The binder covered a surface of the ribonuclease P protein component from a Deltaproteobacteria bacterium where a helix lies against a β-sheet. Aromatic and aliphatic side chains there form a hydrophobic patch, bordered by arginines and a lysine.

Target sequence: MPVAVRPRQGLPASCRLRNSREYAQAWRQGQRCNTANFIVIALTGSATGARLGITVSRKVGNAVCRNRLKRWIREFFRVHRVAINSGVDLSIVARPGAAGLVHGQLEQELHEALRRLKVYGDA

The starting design was a nanobody of 125 residues: QVQLVESGGGSVQAGGSLRLSCAASGNTSRIFRMGWFRQGPGKEREGVASIITVLDETYYTDSVKGRFTISQDNAKNTIYLQMNSLKPEDTAMYFCAGASYFDGDEIRPSDIDYWGRGTQVTVSS

A model of the two together, with the target as the first chain:
């Protein structure tokens, strides 16, 4: 019998890009890495720990499909956040092809993008 | 750093067609959206059509839907505007625009980072 199962908690608000200005700053000034299914942008220089912004192409599917991808991307970031350099704003754009990914493929592709962007710290 | 060069403008009678081109050169890696604005005499620039180049997603203002088609050739960093069934009210200077950010369907002049010099389109009755 399930005791009231708490919804899986997402990222705290302090770990998210919060408004269009923060997204725009990352896109205009950040370093860009393209993969088959994502565009990943990293901007260093913010005052706090790593933060995440997510954009999902409308061609991925309906809101359910897009929210599932957002949830997977947030989970990836949450798990790896401690390894990401302090002060990095990360913007991840899911391209239409991301609709066909399984979770493990998404993790591998994003992990490689972060490695290429050199945003992992040696901690 | 980024240069946008328009071509294809001119004069045409109502009901006619024109095709505009805009080639982007320079450091184009930060351009995520390109589009067309137009400005008639004494009016403010208004968005006509745009394409999120990295996602190949298109948007149109209501007055041109069904008549204008925006497209791109990513290998050439070029966008096109096919304008069919032209009306006198389409008469304007048409500007190519590039942006390093996209939010929502409608684009405003304040969202644009790079402007072309414009090409005149004149539609006579």
């Amino acid at each position: 019998m399930p005791v009231a199962v708490r919804p899986r908690q997402g990222l705290p608000a302090s770990c998210r890009l919060r408004n269009s200005r923060e997204y725009a700053q990352a896109w205009r000034q950040g370093q860009r890495c393209n993969t088959a299914n994502f565009i990943v942008i990293a901007l260093t220089g913010s005052a706090t720990g790593a933060r995440l912004g997510i954009t999902v192409s409308r061609k991925v599917g309906n809101a359910v499909c897009r929210n599932r991808l957002k949830r997977w991307i947030r989970e990836f970031f949450r798990v790896h956040r401690v390894a990401i350099n302090s002060g990095v704003d990360l913007s991840i754009v899911a391209r239409p092809g991301a609709a066909g990914l399984v979770h493990g493929q998404l993790e591998q592709e994003l992990h490689e993008a972060l490695r290429r962007l050199k945003v992992y710290g040696d901690a | 750093q980024v240069q946008l060069v328009e071509s294809g403008g001119g004069s045409v009678q109502a009901g006619g067609s024109l095709r505009l081109s805009c080639a982007a050169s320079g450091n184009t890696s930060r351009i995520f959206r390109m589009g067309w604005f137009r400005q008639g005499p004494g009016k403010e620039r208004e968005g006509v059509a745009s394409i999120i180049t990295v996602l190949d997603e298109t948007y149109y203002t209501d007055s041109v839907k069904g008549r204008f088609t925006i497209s791109q050739d990513n290998a050439k960093n070029t966008i096109y505007l096919q304008m069919n069934s032209l009306k006198p009210e389409d008469t304007a200077m048409y500007f190519c625009a590039g942006a390093s950010y996209f939010d929502g369907d409608e684009i405003r002049p304040s969202d644009i980072d790079y402007w072309g010099r414009g090409t005149q389109v004149t539609v006579s009755s």

Numbering is sequential along each chain and follows no antibody scheme. At the outset, CDR1 lay near target W27, R28 and R32, CDR2 reached from target I39 and V93 to S57, R58 and K59, and CDR3 ran along the helix that carries target S20 and A24. Every structure here, and every gain, loss or neutral effect, is a computational estimate rather than a measurement. Each variant was made from the baseline, the best design up to that point, and compared with it.

The first variant, D56Y in CDR2, was classed as reducing predicted affinity. The aspartate had formed a salt bridge with target K59 and hydrogen-bonded to it through its own backbone. The tyrosine variant could not be placed reliably, so its contacts are unknown, but losing the charge opposite the lysine is a reasonable explanation.

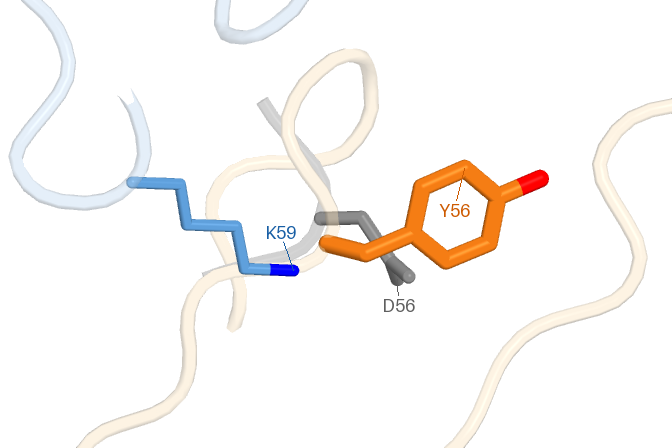
D56Y beside target K59, with the variant laid onto the earlier pose, the old side chain gray, the new one orange and the target's residues blue. Only one of the repeated predictions is pictured each time, with dashes for its possible hydrogen bonds; the description keeps to bonds found in a majority of the models.

F32M, in CDR1, left the nanobody a weaker binder in the prediction. The phenylalanine had rested against target W27, R32 and I41, where helix meets sheet. Methionine gave no dependable pose, which suggests that a flexible hydrophobic chain was a poor substitute for the flat ring.

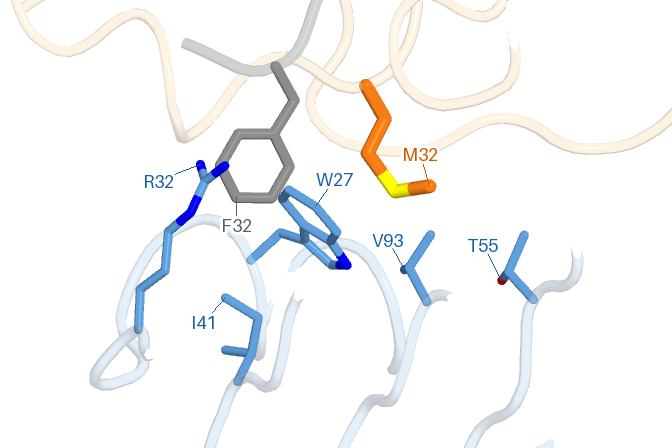
F32M among target W27, R32, I41, T55 and V93.

Incorporating F32Q also reduced the computed affinity. The arrangement of the complex was again uncertain. Since both a polar and a nonpolar replacement fell short, I would infer that the ring's shape and its packing by target W27 mattered.

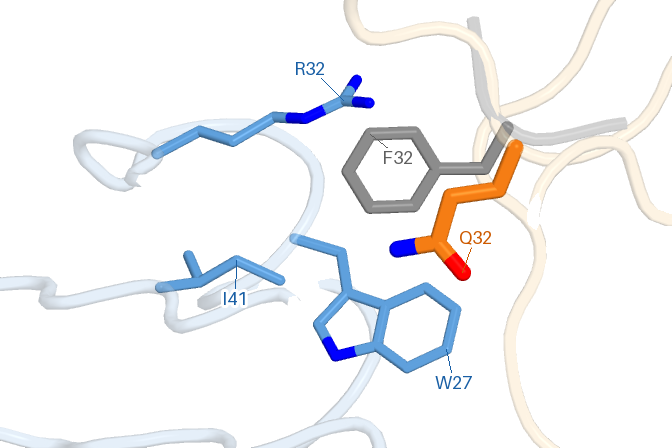
F32Q laid onto the earlier pose, with target W27, R32 and I41.

R30A, in CDR1, was classed as strongly enhancing predicted affinity and became the baseline. The arginine had lain against target R28 and hydrogen-bonded to the backbone of target R28 and G30, whereas alanine kept just the packing on R28. Around it, the backbones of binder S29 and I31 gained hydrogen bonds to target W27, and binder V54 came against that tryptophan too. Binder Y101 and F102 lost their packing on W27, and F102 also left target T55. Removing a long, positive side chain from beside a target arginine may have relieved repulsion and let CDR1 settle closer.

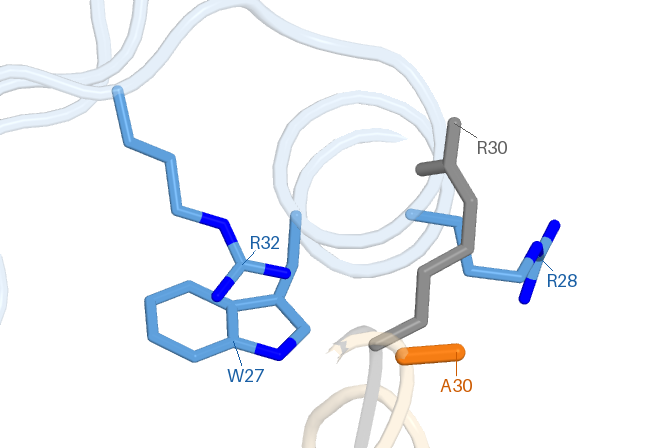
R30A with target W27, R28 and R32, the old binder laid onto the new pose.

D113Q, in CDR3, made for a much weaker predicted binder. In the new baseline the aspartate only grazed target R28, and glutamine found no lasting partner. Binder S100 also lost its hydrogen bond to R28, and binder Y101 its packing on target A24. The negative charge may have helped hold CDR3 against the helix despite so little direct contact.

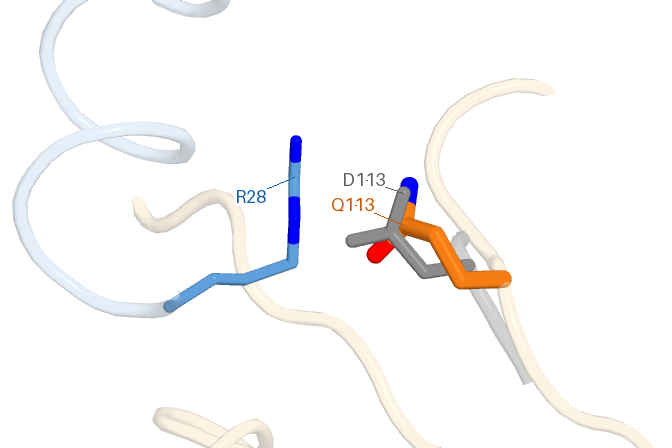
D113Q and target R28.

Introducing E57G in CDR2 cut the expected affinity sharply. The glutamate had run along target S57, R58 and K59, hydrogen-bonding to the serine and to the backbone of the other two. No trustworthy pose emerged with glycine, which has no side chain to make such bonds and may also have loosened the loop.

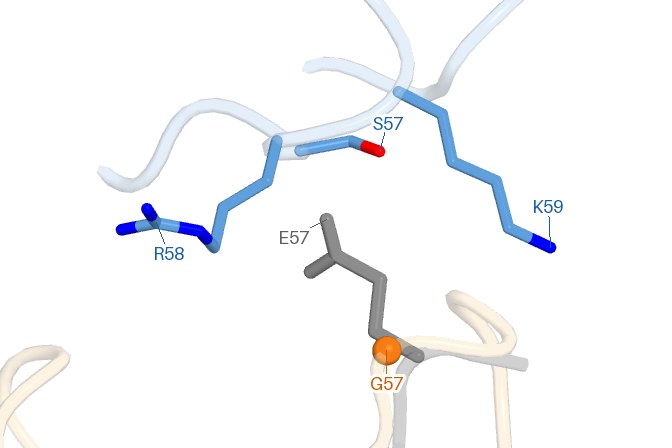
E57G laid onto the earlier pose, with target S57, R58 and K59.

The CDR1 change S29F was predicted to be strongly affinity-reducing. The serine's backbone had hydrogen-bonded to target W27 and R32, and with phenylalanine the binder's placement became uncertain. Those bonds do not need a serine side chain, but they may need a small one that lets the main chain approach.

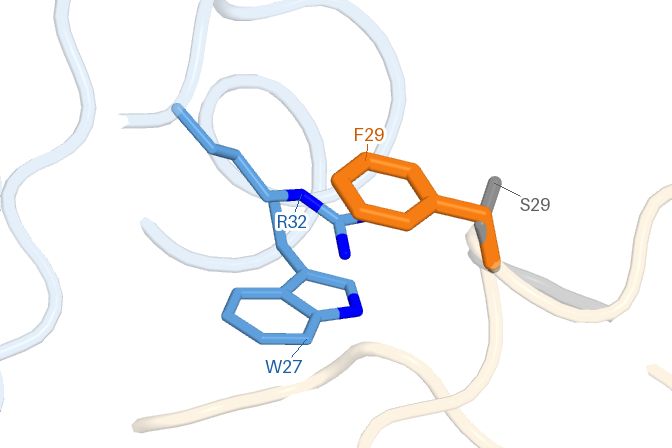
S29F laid onto the earlier pose, with target W27 and R32.

L55Y, in CDR2, left a far weaker binder by the computed estimate. Leucine had fitted against target S57, V93 and R95. Tyrosine hydrogen-bonded to the backbone of target S57 and A94 and reached K59, V60 and P96, while binder D113 gained a salt bridge with target R28. However, the packing on target V93 and R95 went, binder V54 left target W27, and binder E57 lost its packing on target S57 and its bond to the R58 backbone. The larger ring seems to have won its contacts at the expense of more useful ones.

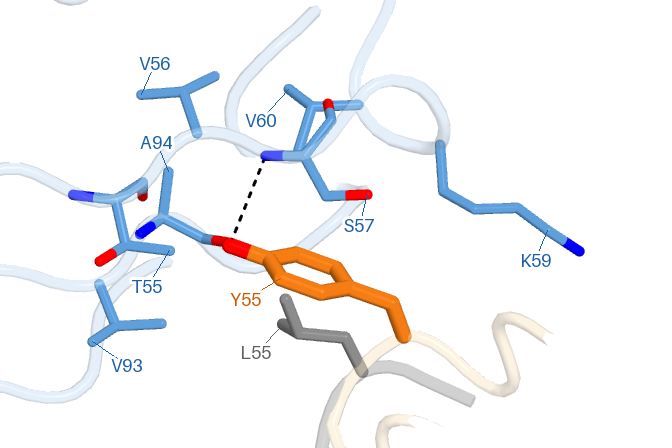
L55Y among target T55, V56, S57, K59, V60, V93 and A94.

Incorporating S29Y greatly lowered the modelled affinity. As with phenylalanine, there was no reliable pose in which to look for the backbone bonds to target W27 and R32. The added hydroxyl did not rescue the ring, consistent with bulk being the problem.

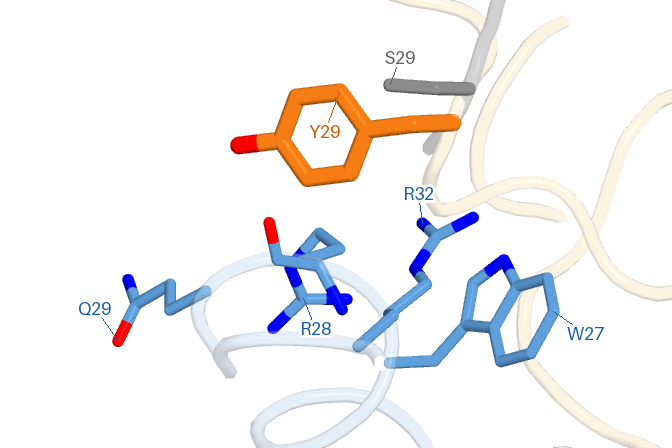
S29Y laid onto the earlier pose, with target W27, R28, Q29 and R32.

I31L, in CDR1, was classed as about neutral for predicted affinity, and the baseline kept isoleucine. Both residues made the same backbone hydrogen bond to target W27. A main-chain contact would be expected to tolerate an exchange between aliphatic side chains of equal size.

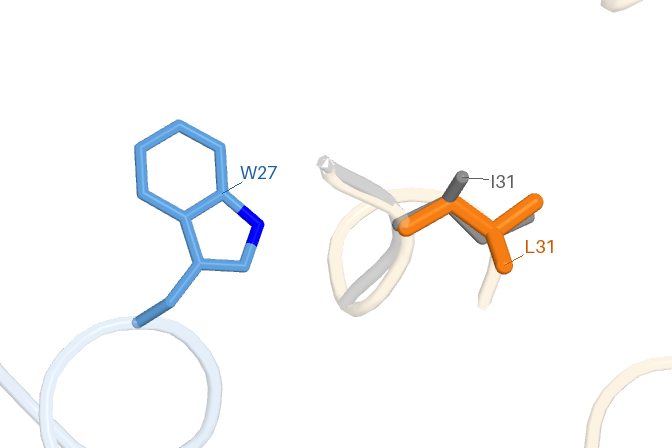
I31L beside target W27.

I31W left the nanobody a much weaker predicted binder. Where isoleucine and leucine had both supported the bond to target W27, tryptophan gave no well-defined complex. The tolerance here apparently had a size limit, perhaps because an indole disturbs the shape of CDR1.

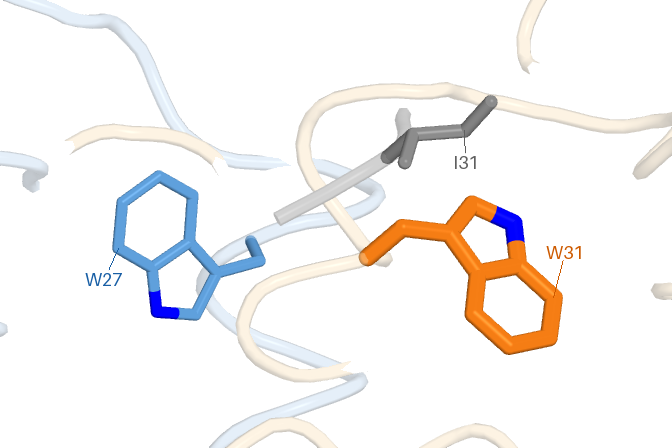
I31W beside target W27.

Putting D103R into CDR3 did not appreciably alter the computed affinity, and the change was not kept. The aspartate had no persistent contact with the target. Arginine hydrogen-bonded to the backbone of target R18, bonded through its own backbone to target S20, and lay against S20 and Y23, while binder E57 lost its packing on target K59. The added contacts brought no net benefit, possibly because a flexible positive side chain is costly on so basic a surface.

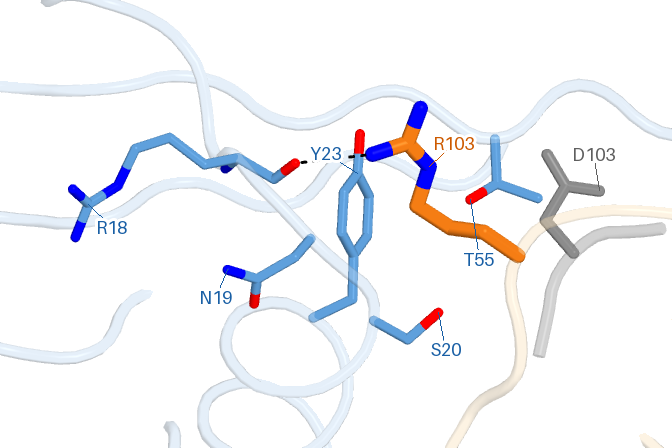
D103R with target R18, N19, S20, Y23 and T55.

V54F, in CDR2, came out as strongly affinity-reducing in the prediction. The valine had nestled against target W27 and I39, bridging helix and sheet. The variant could not be positioned with confidence, and I suspect that a space suited to valine was too tight for a phenyl ring.

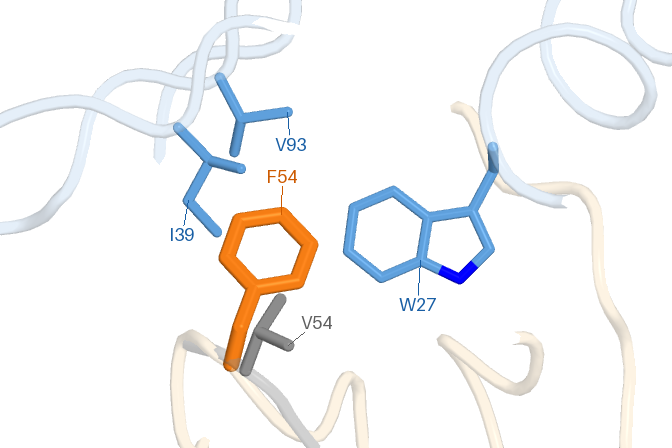
V54F laid onto the earlier pose, with target W27, I39 and V93.

D103L made the nanobody a stronger predicted binder and joined R30A in the baseline. In place of the unengaged aspartate, leucine packed against target N19 and Y23, near the start of the helix. Binder E57 lost its packing on target K59, as it had with D103R, so that loss does not distinguish the two variants. Both side chains reached Y23, but leucine probably gained by covering it without bringing a charge.

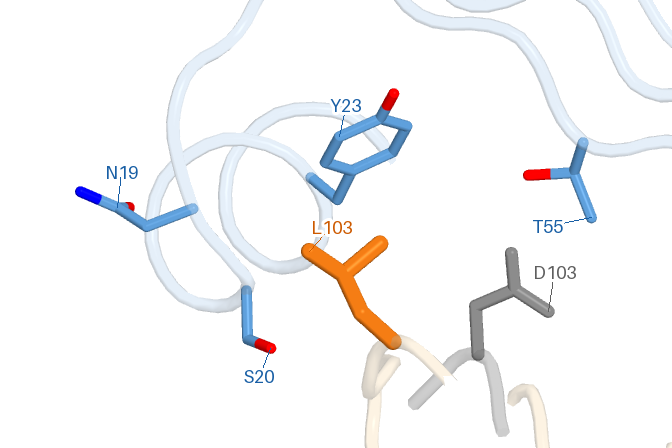
D103L with target N19, S20, Y23 and T55.

Incorporating Y59F in CDR2 reduced the expected affinity relative to this new baseline. The ring still lay against target R58, but the tyrosine's hydrogen bond to that arginine was gone. Binder Y101 gained packing on target T55, apparently too little to make up for the missing hydroxyl.

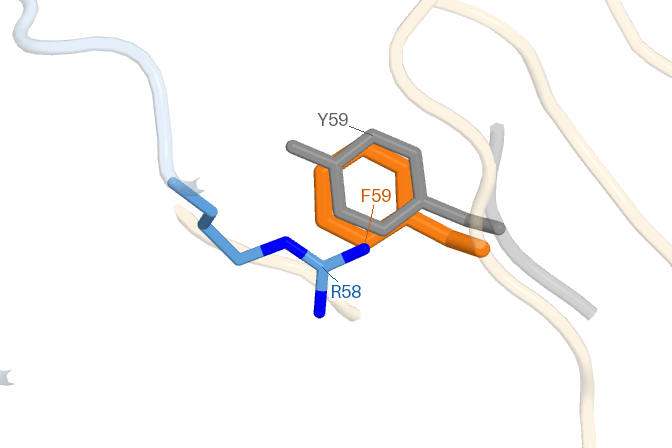
Y59F beside target R58.

D105Q, in CDR3, was classed as greatly reducing predicted affinity. The aspartate had formed a salt bridge with target R58 in the starting design but only brushed it in the baseline, and the glutamine variant yielded no credible pose. So slight a contact does not explain so large a loss, though longer-range attraction or a role in shaping the loop might.

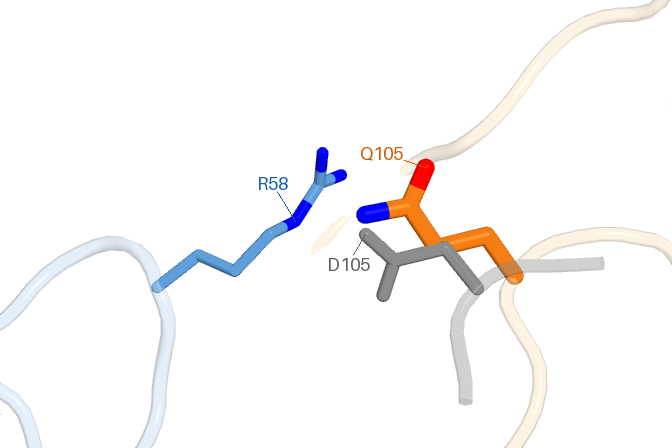
D105Q and target R58.

Y101F, also in CDR3, left a far weaker binder in the calculation. Phenylalanine kept the packing on target Y23 and A24, but merely rested against target T55, to which tyrosine had hydrogen-bonded. As the residues differ only by the hydroxyl, that bond to the sheet was probably an important anchor.

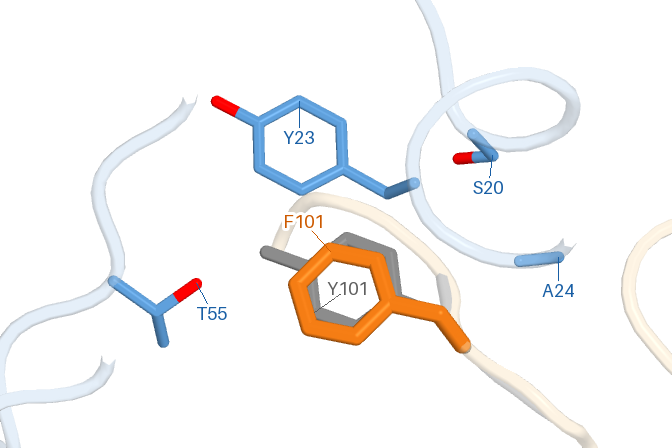
Y101F with target S20, Y23, A24 and T55.

The best design overall carried R30A and D103L. It was predicted to bind far better than the starting nanobody, and its interface was modelled with confidence.

Final sequence: QVQLVESGGGSVQAGGSLRLSCAASGNTSAIFRMGWFRQGPGKEREGVASIITVLDETYYTDSVKGRFTISQDNAKNTIYLQMNSLKPEDTAMYFCAGASYFLGDEIRPSDIDYWGRGTQVTVSS

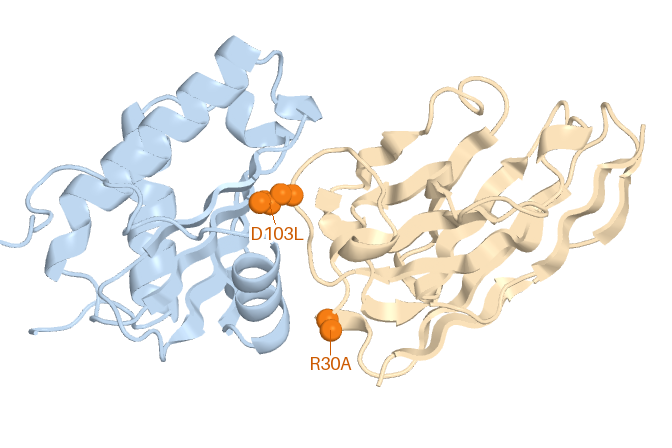
The whole final complex, with the target pale blue, the binder pale orange and the side chains that differ from the start, A30 and L103, as orange spheres.

Taken together, the predictions favored a compact CDR1 whose backbone could hydrogen-bond to target W27 and R32. That meant small residues at binder positions 29 and 30, a medium aliphatic one at 31, and phenylalanine at 32 to lie against the tryptophan. On the neighboring hydrophobic surfaces they favored modest aliphatic side chains: binder V54 on target W27 and I39, binder L55 on target V93, and binder L103 on target Y23.

For the basic rim, the predictions favored keeping the acids, with binder D56 and E57 along target S57 to K59, and binder D105 and D113 even though their direct contacts were faint. They also favored tyrosine at binder positions 59 and 101, whose hydroxyls bonded to target R58 and T55 respectively. What they disfavored was neutralizing those acids, removing those hydroxyls, keeping an arginine at binder position 30, or placing large aromatic rings at binder positions 29, 31, 54 and 55, even when a ring made new contacts of its own.